The binder covered two parts of the surface of bacterial methionine sulfoxide reductase MsrA: an extended N-terminal strand, and a helix near the C-terminus bearing aromatic and basic side chains, together with neighbouring loops. All structures and binding outcomes described here were computed predictions, not measurements.

Target sequence: MKNFLRLLLAGTTALILACTPKNTVPKKSHTDGQPKSQNLVPKNSHLKQATFAGGCFWCMEKPFEDIEGVKTVLSGYAGGTIKNPDYKLVSSGATKHIEAVQIYYDPSKVSFKKLVDVFWRQIDPTDDGGQFVDRGYQYTSAIFYRTPEEKAIAEQSKDQLEKSGRYDKKLLTPIKAFTTFYPAEEYHQDYYKKNPIRYNFYRRGSGRDAYLSKIWKDHKSGNH

Starting 93-residue minibinder: MTLREFVRQSERNDRRNGAYVRVNDEAMAQIEATVARAFAILAARGESLLVEVELEVVRDEDGDYFYAVVVHDERGRPVAYNPVDVDAVSPDQ

Structure prediction before any mutation:
Amino acid sequence: MKNFLRLLLAGTTALILACTPKNTVPKKSHTDGQPKSQNLVPKNSHLKQATFAGGCFWCMEKPFEDIEGVKTVLSGYAGGTIKNPDYKLVSSGATKHIEAVQIYYDPSKVSFKKLVDVFWRQIDPTDDGGQFVDRGYQYTSAIFYRTPEEKAIAEQSKDQLEKSGRYDKKLLTPIKAFTTFYPAEEYHQDYYKKNPIRYNFYRRGSGRDAYLSKIWKDHKSGNH
Amino acid sequence: MTLREFVRQSERNDRRNGAYVRVNDEAMAQIEATVARAFAILAARGESLLVEVELEVVRDEDGDYFYAVVVHDERGRPVAYNPVDVDAVSPDQ
Repeated sequence: MKNFLRLLLAGTTALILACTPKNTVPKKSHTDGQPKSQNLVPKNSHLKQATFAGGCFWCMEKPFEDIEGVKTVLSGYAGGTIKNPDYKLVSSGATKHIEAVQIYYDPSKVSFKKLVDVFWRQIDPTDDGGQFVDRGYQYTSAIFYRTPEEKAIAEQSKDQLEKSGRYDKKLLTPIKAFTTFYPAEEYHQDYYKKNPIRYNFYRRGSGRDAYLSKIWKDHKSGNH
Repeated sequence: MTLREFVRQSERNDRRNGAYVRVNDEAMAQIEATVARAFAILAARGESLLVEVELEVVRDEDGDYFYAVVVHDERGRPVAYNPVDVDAVSPDQ
């Protein structure tokens, strides 16, 4: 059952925002001190790796895990210089790390270009202040490249998307050189499988699903 | 009505519908902070400060209750959200 209240804050615009983390601590679970998910990284693998940031990483795992040729998707942190960050530190916004997913894939079955195409269907590329309701640098989007070829693929894909007329604003998603990816705590891995009710709230309550459905409604994306 | 009165009315409505929950002081503060965050965001954008606060009681995978709090702008777009854990209470309460 949903309860609704309309509020108007008239004449009082000097509301001092208490700096409270959005999507605060996990509710009844404890994630501080959990082992990092380093042991989930494929060992001695011939798999290629791709790293994308699209806001809350809980929302970014499922779209890639359904793709044939993708072996593992890990949630984690990338783009900053602080080593071995944890969720509390990154979610505070005190680092230059952003929430990201790292995709381990078989290049004979799926291409980096295909992964970039999927990535665009998950985000608002016109937003550089976060993604959807999740505001802050740690929730911004990015494509990380490891080679000049990957950089060229990502740049060409972004240019084609900009020219498509799908968006009425400039695309702001940066294409960045990859440095390091730090896997997040095990609690964060496969969140959509472990916590389907809370996962659904984050997808719907953030406005992500409604936005993407509107932007992409005239294209049946073959792979979600 | 005030936000606090709305939360207390929501508790009564949800109890009437079989969800016996209590918003303790910490949960109330979290709901208030979520609404305050929405106002701060809208003010910084120079947008209307007319919002709609949505509360939905939800039972999670472990059988515990939370309020799904979403604050919408006047166009119906979410501006702030938070799942706020709440106490289960006896039906005799």

Each mutant was compared with the template, meaning the best design up to that point.

## E54T and E61I

Predicted affinity decreased sharply with E54T and E61I. Binder Glu54, in strand 1, had formed a salt bridge with target Lys2, while the loop residue Glu61 had hydrogen-bonded to the backbone of target Ile197. Both carboxylates were removed, and the mutant could not be placed reliably, so neither edit could be blamed alone.

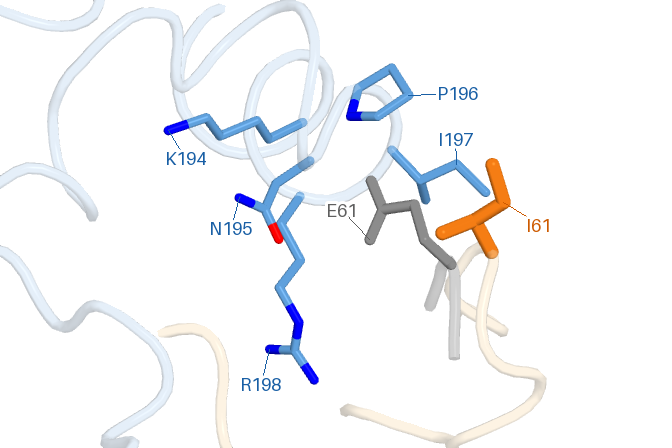
E61I beside target Asn195, Pro196 and Ile197, with the old side chain gray, the new one orange and target residues blue. Each close-up shows one of several predicted models, with close polar atoms joined by dashes; the text goes by what most predictions agree on, which may be fewer bonds.

## A80S and Y81F

A80S with Y81F was predicted to diminish binding greatly. In binder strand 3, Ala80 had only grazed the target, whereas Tyr81 had lain against target Phe201 and Tyr202 and hydrogen-bonded to Asp134. No dependable complex emerged. Loss of the tyrosine hydroxyl may have mattered, although the serine was not tested separately.

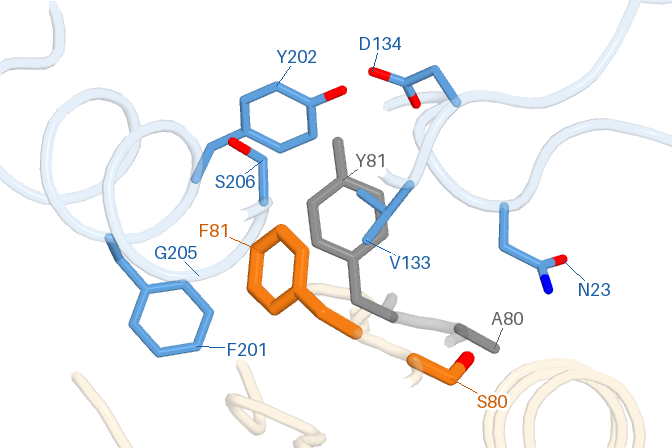
Y81F and A80S near target Val133, Asp134, Phe201 and Tyr202.

## N17A and F66W

With N17A and F66W, predicted affinity decreased. In binder helix 1, Ala17 kept little of the asparagine's contact with target Met1, and nearby Asp14 lost its hydrogen bond to target Asn3. In strand 2, Trp66 still met target Ile197 and Arg198 and also reached Phe201, but the broader contact did not rescue the pair.

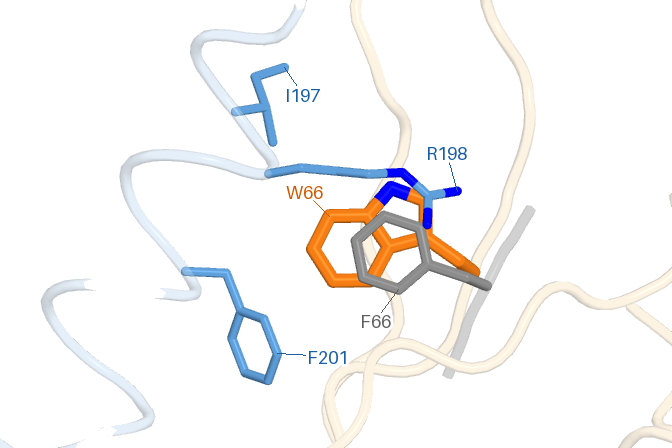
F66W with target Ile197, Arg198 and Phe201.

## A68K and Y81N

A large decrease in predicted affinity followed A68K and Y81N. Binder Ala68, in strand 2, and Tyr81 had both rested on target Phe201. The mutant's position was uncertain, but a charged lysine and a small polar asparagine were plausibly poor partners for that aromatic ring.

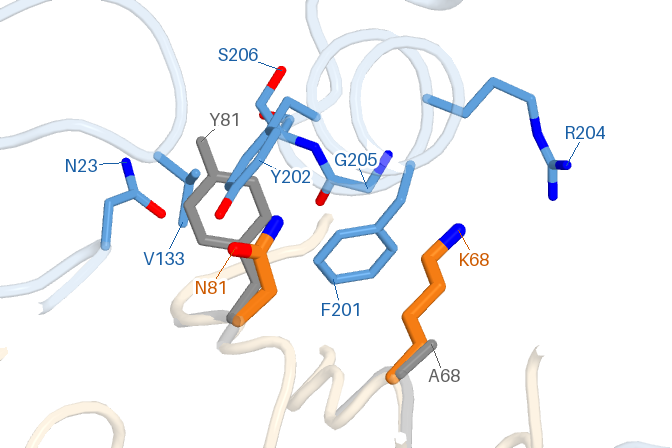
Y81N and A68K, overlaid on the template pose, near target Phe201, Tyr202 and Gly205.

## F39L and E52D

F39L and E52D were predicted to boost binding greatly. Leu39, in binder helix 2, retained the phenylalanine's contact with target Leu9 but left Leu7. Asp52, in strand 1, kept the salt bridge to target Arg6 but left Phe4. Elsewhere, binder Glu56 and Val58 gained contact with target Phe201 as Ala68 lost it, and binder Leu49 released target Leu9. The shorter side chains may have let the binder settle differently. This mutant became the template.

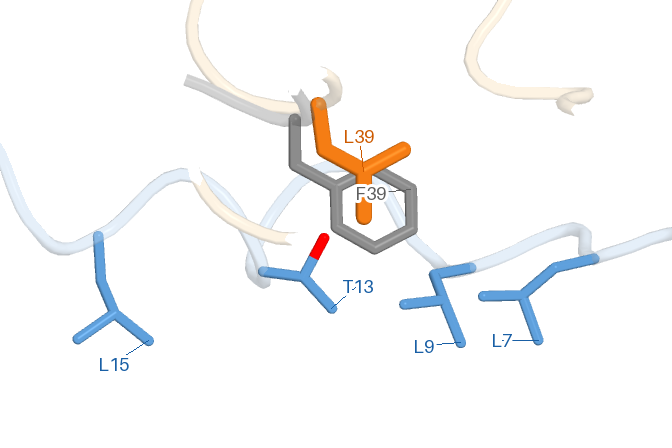
F39L among target Leu7, Leu9 and Leu15.

## F66W and P78I

Predicted affinity decreased steeply for F66W with P78I. Binder Phe66 had touched target Arg198, and the loop residue Pro78 had covered target Gly205, Ser206 and Gly207. The model gave no trustworthy arrangement. The larger indole may have fitted poorly, or isoleucine may have been unable to replace the compact, rigid proline.

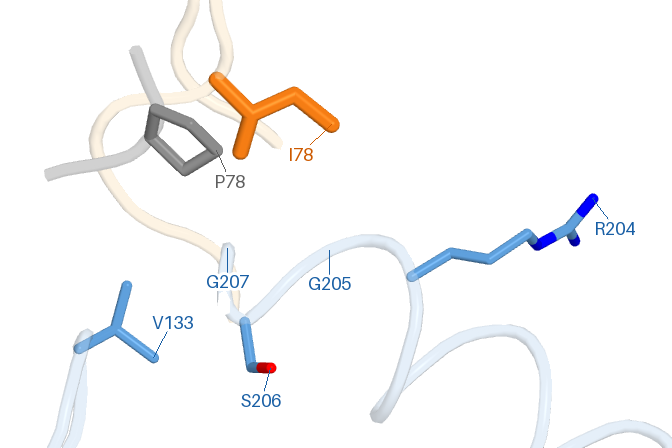
P78I beside target Gly205, Ser206 and Gly207.

## D60Y and D62E

Together, D60Y and D62E were predicted to diminish binding severely. Binder Asp60, in strand 1, had paired with target Arg198, and Asp62, in the following loop, with target Lys28. The mutant had no well-defined placement. Glutamate preserved the charge at position 62, so the neutral, bulky Tyr60 seemed the likelier cause.

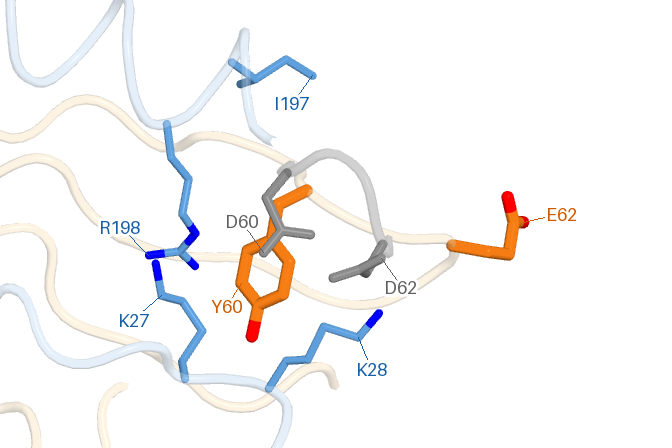
D60Y and D62E, overlaid on the template pose, near target Lys28 and Arg198.

## N82R and P83D

Predicted affinity increased with N82R and P83D, both in binder strand 3. Asn82 and Pro83 had made only glancing contacts. Arg82 merely brushed target Val25 and Pro26, but Asp83 formed a salt bridge with target Arg198, a plausible source of the gain. Binder Arg37 also gained a hydrogen bond to the backbone of target Val133, and binder Ile41 met target Arg135. Both edits entered the template.

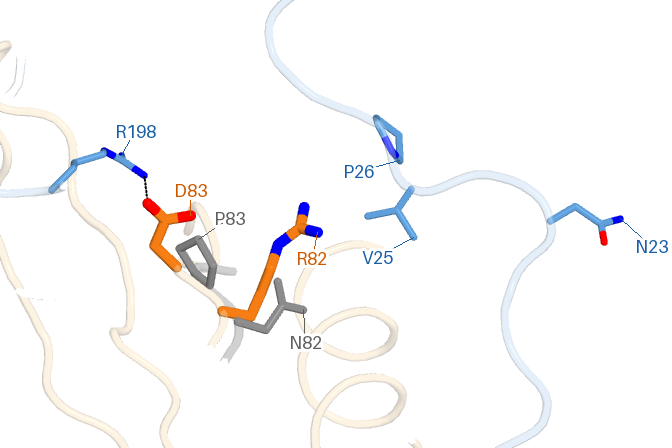
N82R and P83D near target Val25, Pro26 and Arg198.

## E61W and Y81W

E61W and Y81W brought a large decrease in predicted affinity, with no credible complex. Binder Glu61 had hydrogen-bonded to the backbone of target Ile197 and Arg198, and Tyr81 had fitted against target Phe201, Tyr202 and Gly205. Tryptophan could not supply the carboxylate at the first site and may have been the wrong shape for the second.

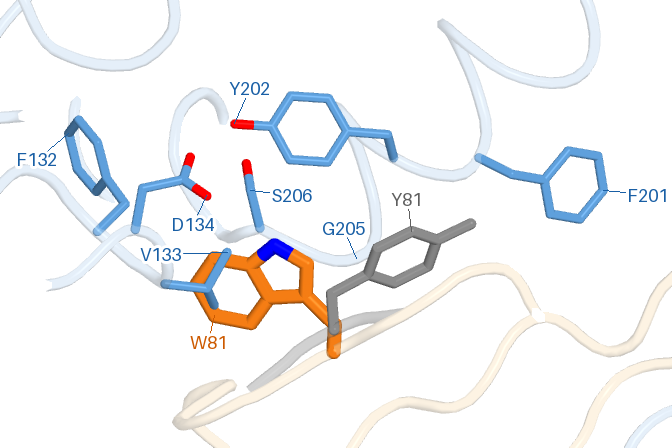
Y81W, overlaid on the template pose, near target Phe201, Tyr202 and Gly205.

## Q30E and L50F

Q30E and L50F left predicted affinity about the same. In binder helix 2, Gln30 had lacked a steady partner, and Glu30 formed a salt bridge with target Lys27. In a loop, Phe50 touched target Arg6 and Leu8, as leucine had. Loss of the bond from binder Arg37 to target Val133 may have offset the new charge pair. The template was kept.

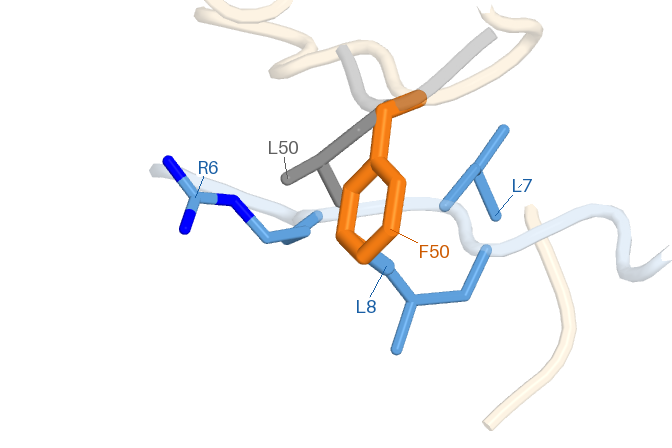
L50F beside target Arg6 and Leu8.

## E61Y and D85E

The edits E61Y and D85E were predicted to diminish binding. Binder Glu85, in strand 3, preserved the salt bridge to target Arg198. Tyr61 still touched target Pro196 and Ile197 but lost the glutamate's hydrogen bonds to the backbone. Those bonds probably mattered, since a carboxylate suits the exposed amides at the start of a helix.

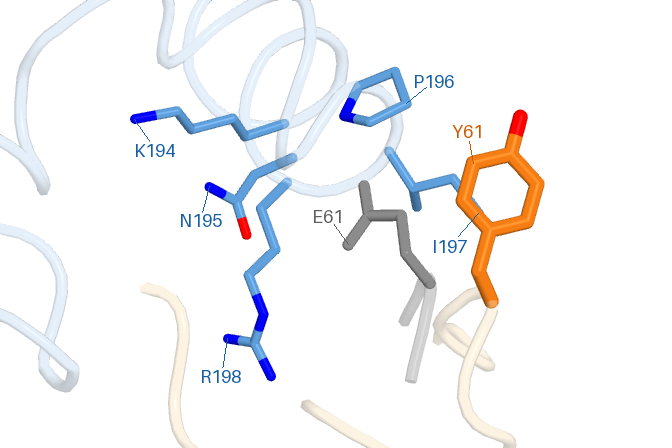
E61Y beside target Pro196, Ile197 and Arg198.

## F6L and E54D

Predicted affinity held steady after F6L and E54D, and neither was retained. In binder helix 1, Leu6 gave up the phenylalanine's contacts with target Asn3, Phe4 and Leu5. Binder Asp54 lost the salt bridge to target Lys2, and the binder shifted. These side-chain contacts thus appeared dispensable, pointing to E61I as the likelier problem in the first mutant.

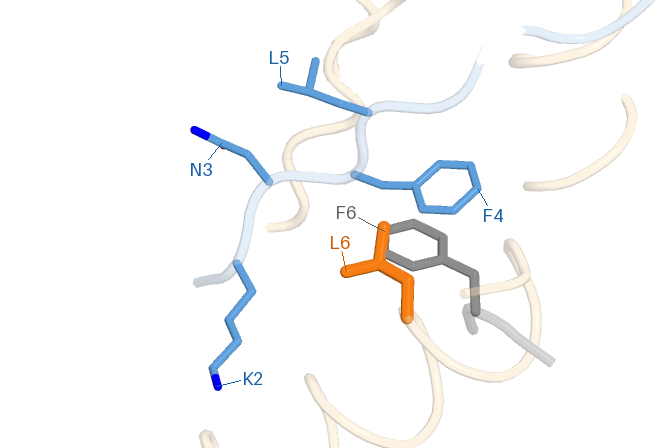
F6L near target Asn3, Phe4 and Leu5.

## F66Q and D85R

For F66Q with D85R, predicted affinity decreased drastically, and the binder's location was unresolved. Binder Phe66 had contacted target Ile197, Arg198 and Phe201, and Asp85 had paired with that same arginine. Glutamine offered less hydrophobic surface, while Arg85 would be expected to repel target Arg198.

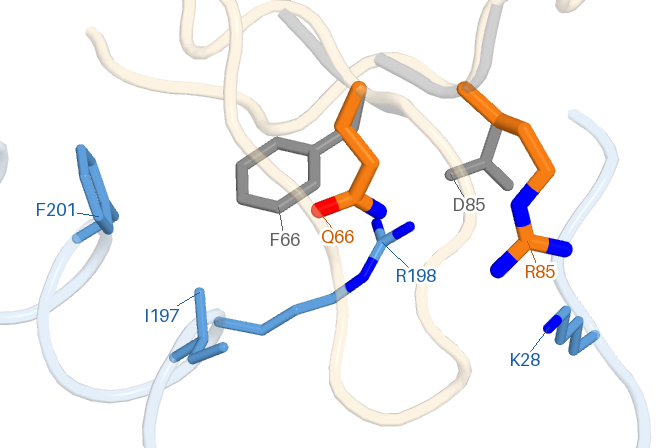
F66Q and D85R, overlaid on the template pose, near target Ile197, Arg198 and Phe201.

## L55Y and D83F

L55Y and D83F were predicted to diminish binding strongly. Tyr55, in binder strand 1, kept its backbone pairing with target Asn3. Binder Phe83 touched target Pro26, Arg198, Phe201 and Tyr202 but forfeited the salt bridge, and binder Glu61 lost its bond to the Arg198 backbone. Charge seemed more useful than aromatic bulk at position 83, though Tyr55 may have contributed.

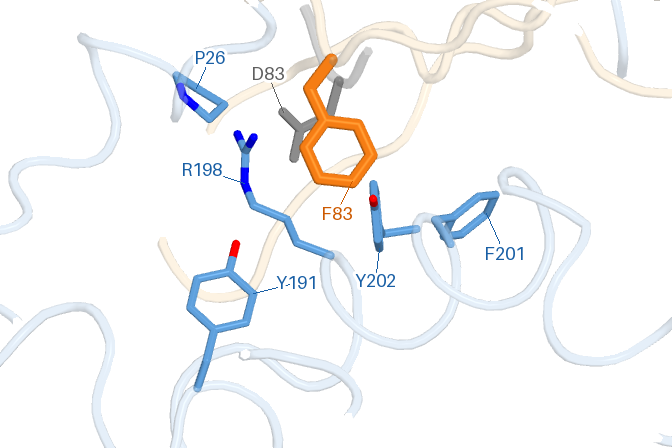
D83F among target Pro26, Arg198, Phe201 and Tyr202.

## D52Y and V58D

Little change in predicted affinity accompanied D52Y and V58D, so the template stood. In binder strand 1, Tyr52 lay against target Arg6 in place of the salt bridge, and Asp58 touched target Phe201 as valine had. An aromatic ring can sit well against arginine, which may explain why the acid was not essential.

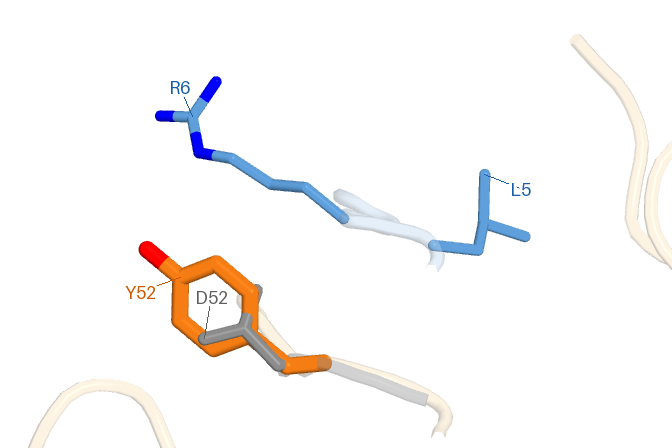
D52Y beside target Leu5 and Arg6.

## R37F and E56N

R37F and E56N were predicted to have little effect on binding and were not kept. In binder helix 2, Phe37 exchanged the hydrogen bond to target Val133 for contact with target Leu17 and Arg135. In strand 1, Asn56 lost target Phe201 and a salt bridge to Arg204. A new backbone bond between binder Val57 and target Met1 may have helped compensate.

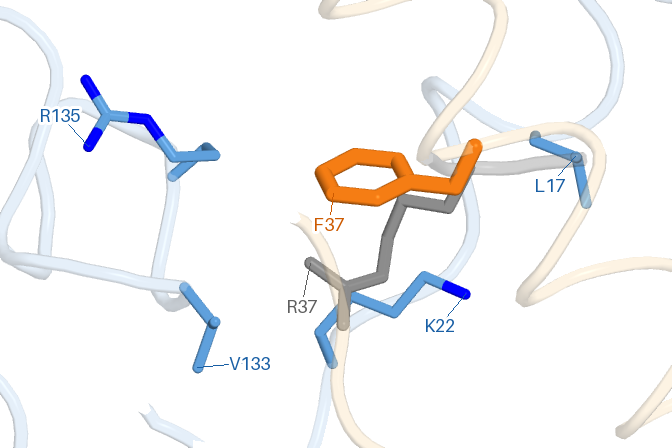
R37F near target Leu17, Val133 and Arg135.

## D14A and S90D

With D14A and S90D, predicted affinity was essentially unchanged, as was the choice of template. Ala14, in binder helix 1, lost the hydrogen bond to target Asn3, which therefore seemed expendable. Binder position 90, in a loop, had no consistent partner as either serine or aspartate.

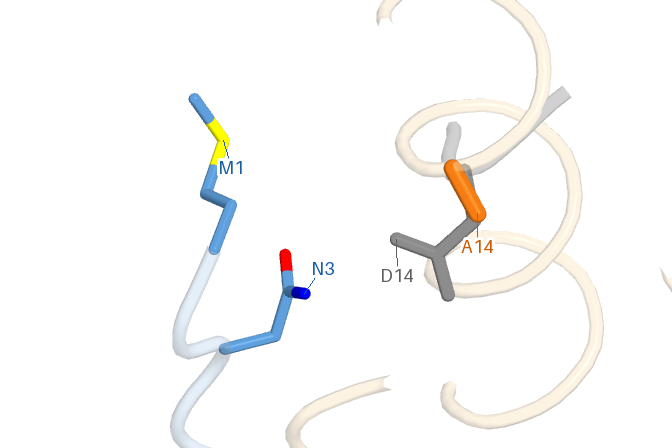
D14A near target Met1 and Asn3.

## Final design and target preferences

The best design carried F39L, E52D, N82R and P83D. Its interface was modelled with confidence, and its predicted affinity was far above that of the starting design.

Final sequence: MTLREFVRQSERNDRRNGAYVRVNDEAMAQIEATVARALAILAARGESLLVDVELEVVRDEDGDYFYAVVVHDERGRPVAYRDVDVDAVSPDQ

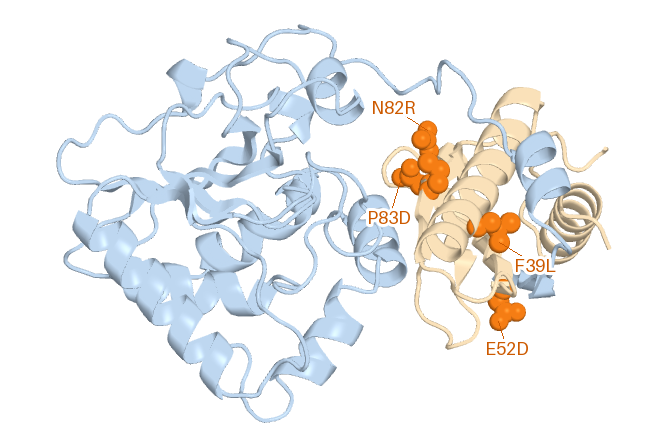
The final complex, with the target pale blue, the binder pale orange and side chains that differ from the start as orange spheres.

Because edits came in pairs, preferences at single positions remained inferences. Along the target's N-terminal strand, the predictions favored a design with backbone pairing from binder Val51, Val53 and Leu55 to target Leu7, Leu5 and Asn3, and with the shorter Leu39 and Asp52 nearby. Side chains in this region often tolerated change, including those at binder positions 6, 14, 50 and 52.

The target's helix was more demanding. The predictions favored acids at binder positions 60, 83 and 85 around target Arg198, and glutamate at position 61 against the backbone of target Ile197 and Arg198. They also favored keeping binder Phe66 and Tyr81 against target Phe201 and its neighbours, and Pro78 over the end of the helix. They disfavored replacing those acids with hydrophobic, aromatic or basic residues, and exchanging Phe66 or Tyr81 for either larger or smaller side chains.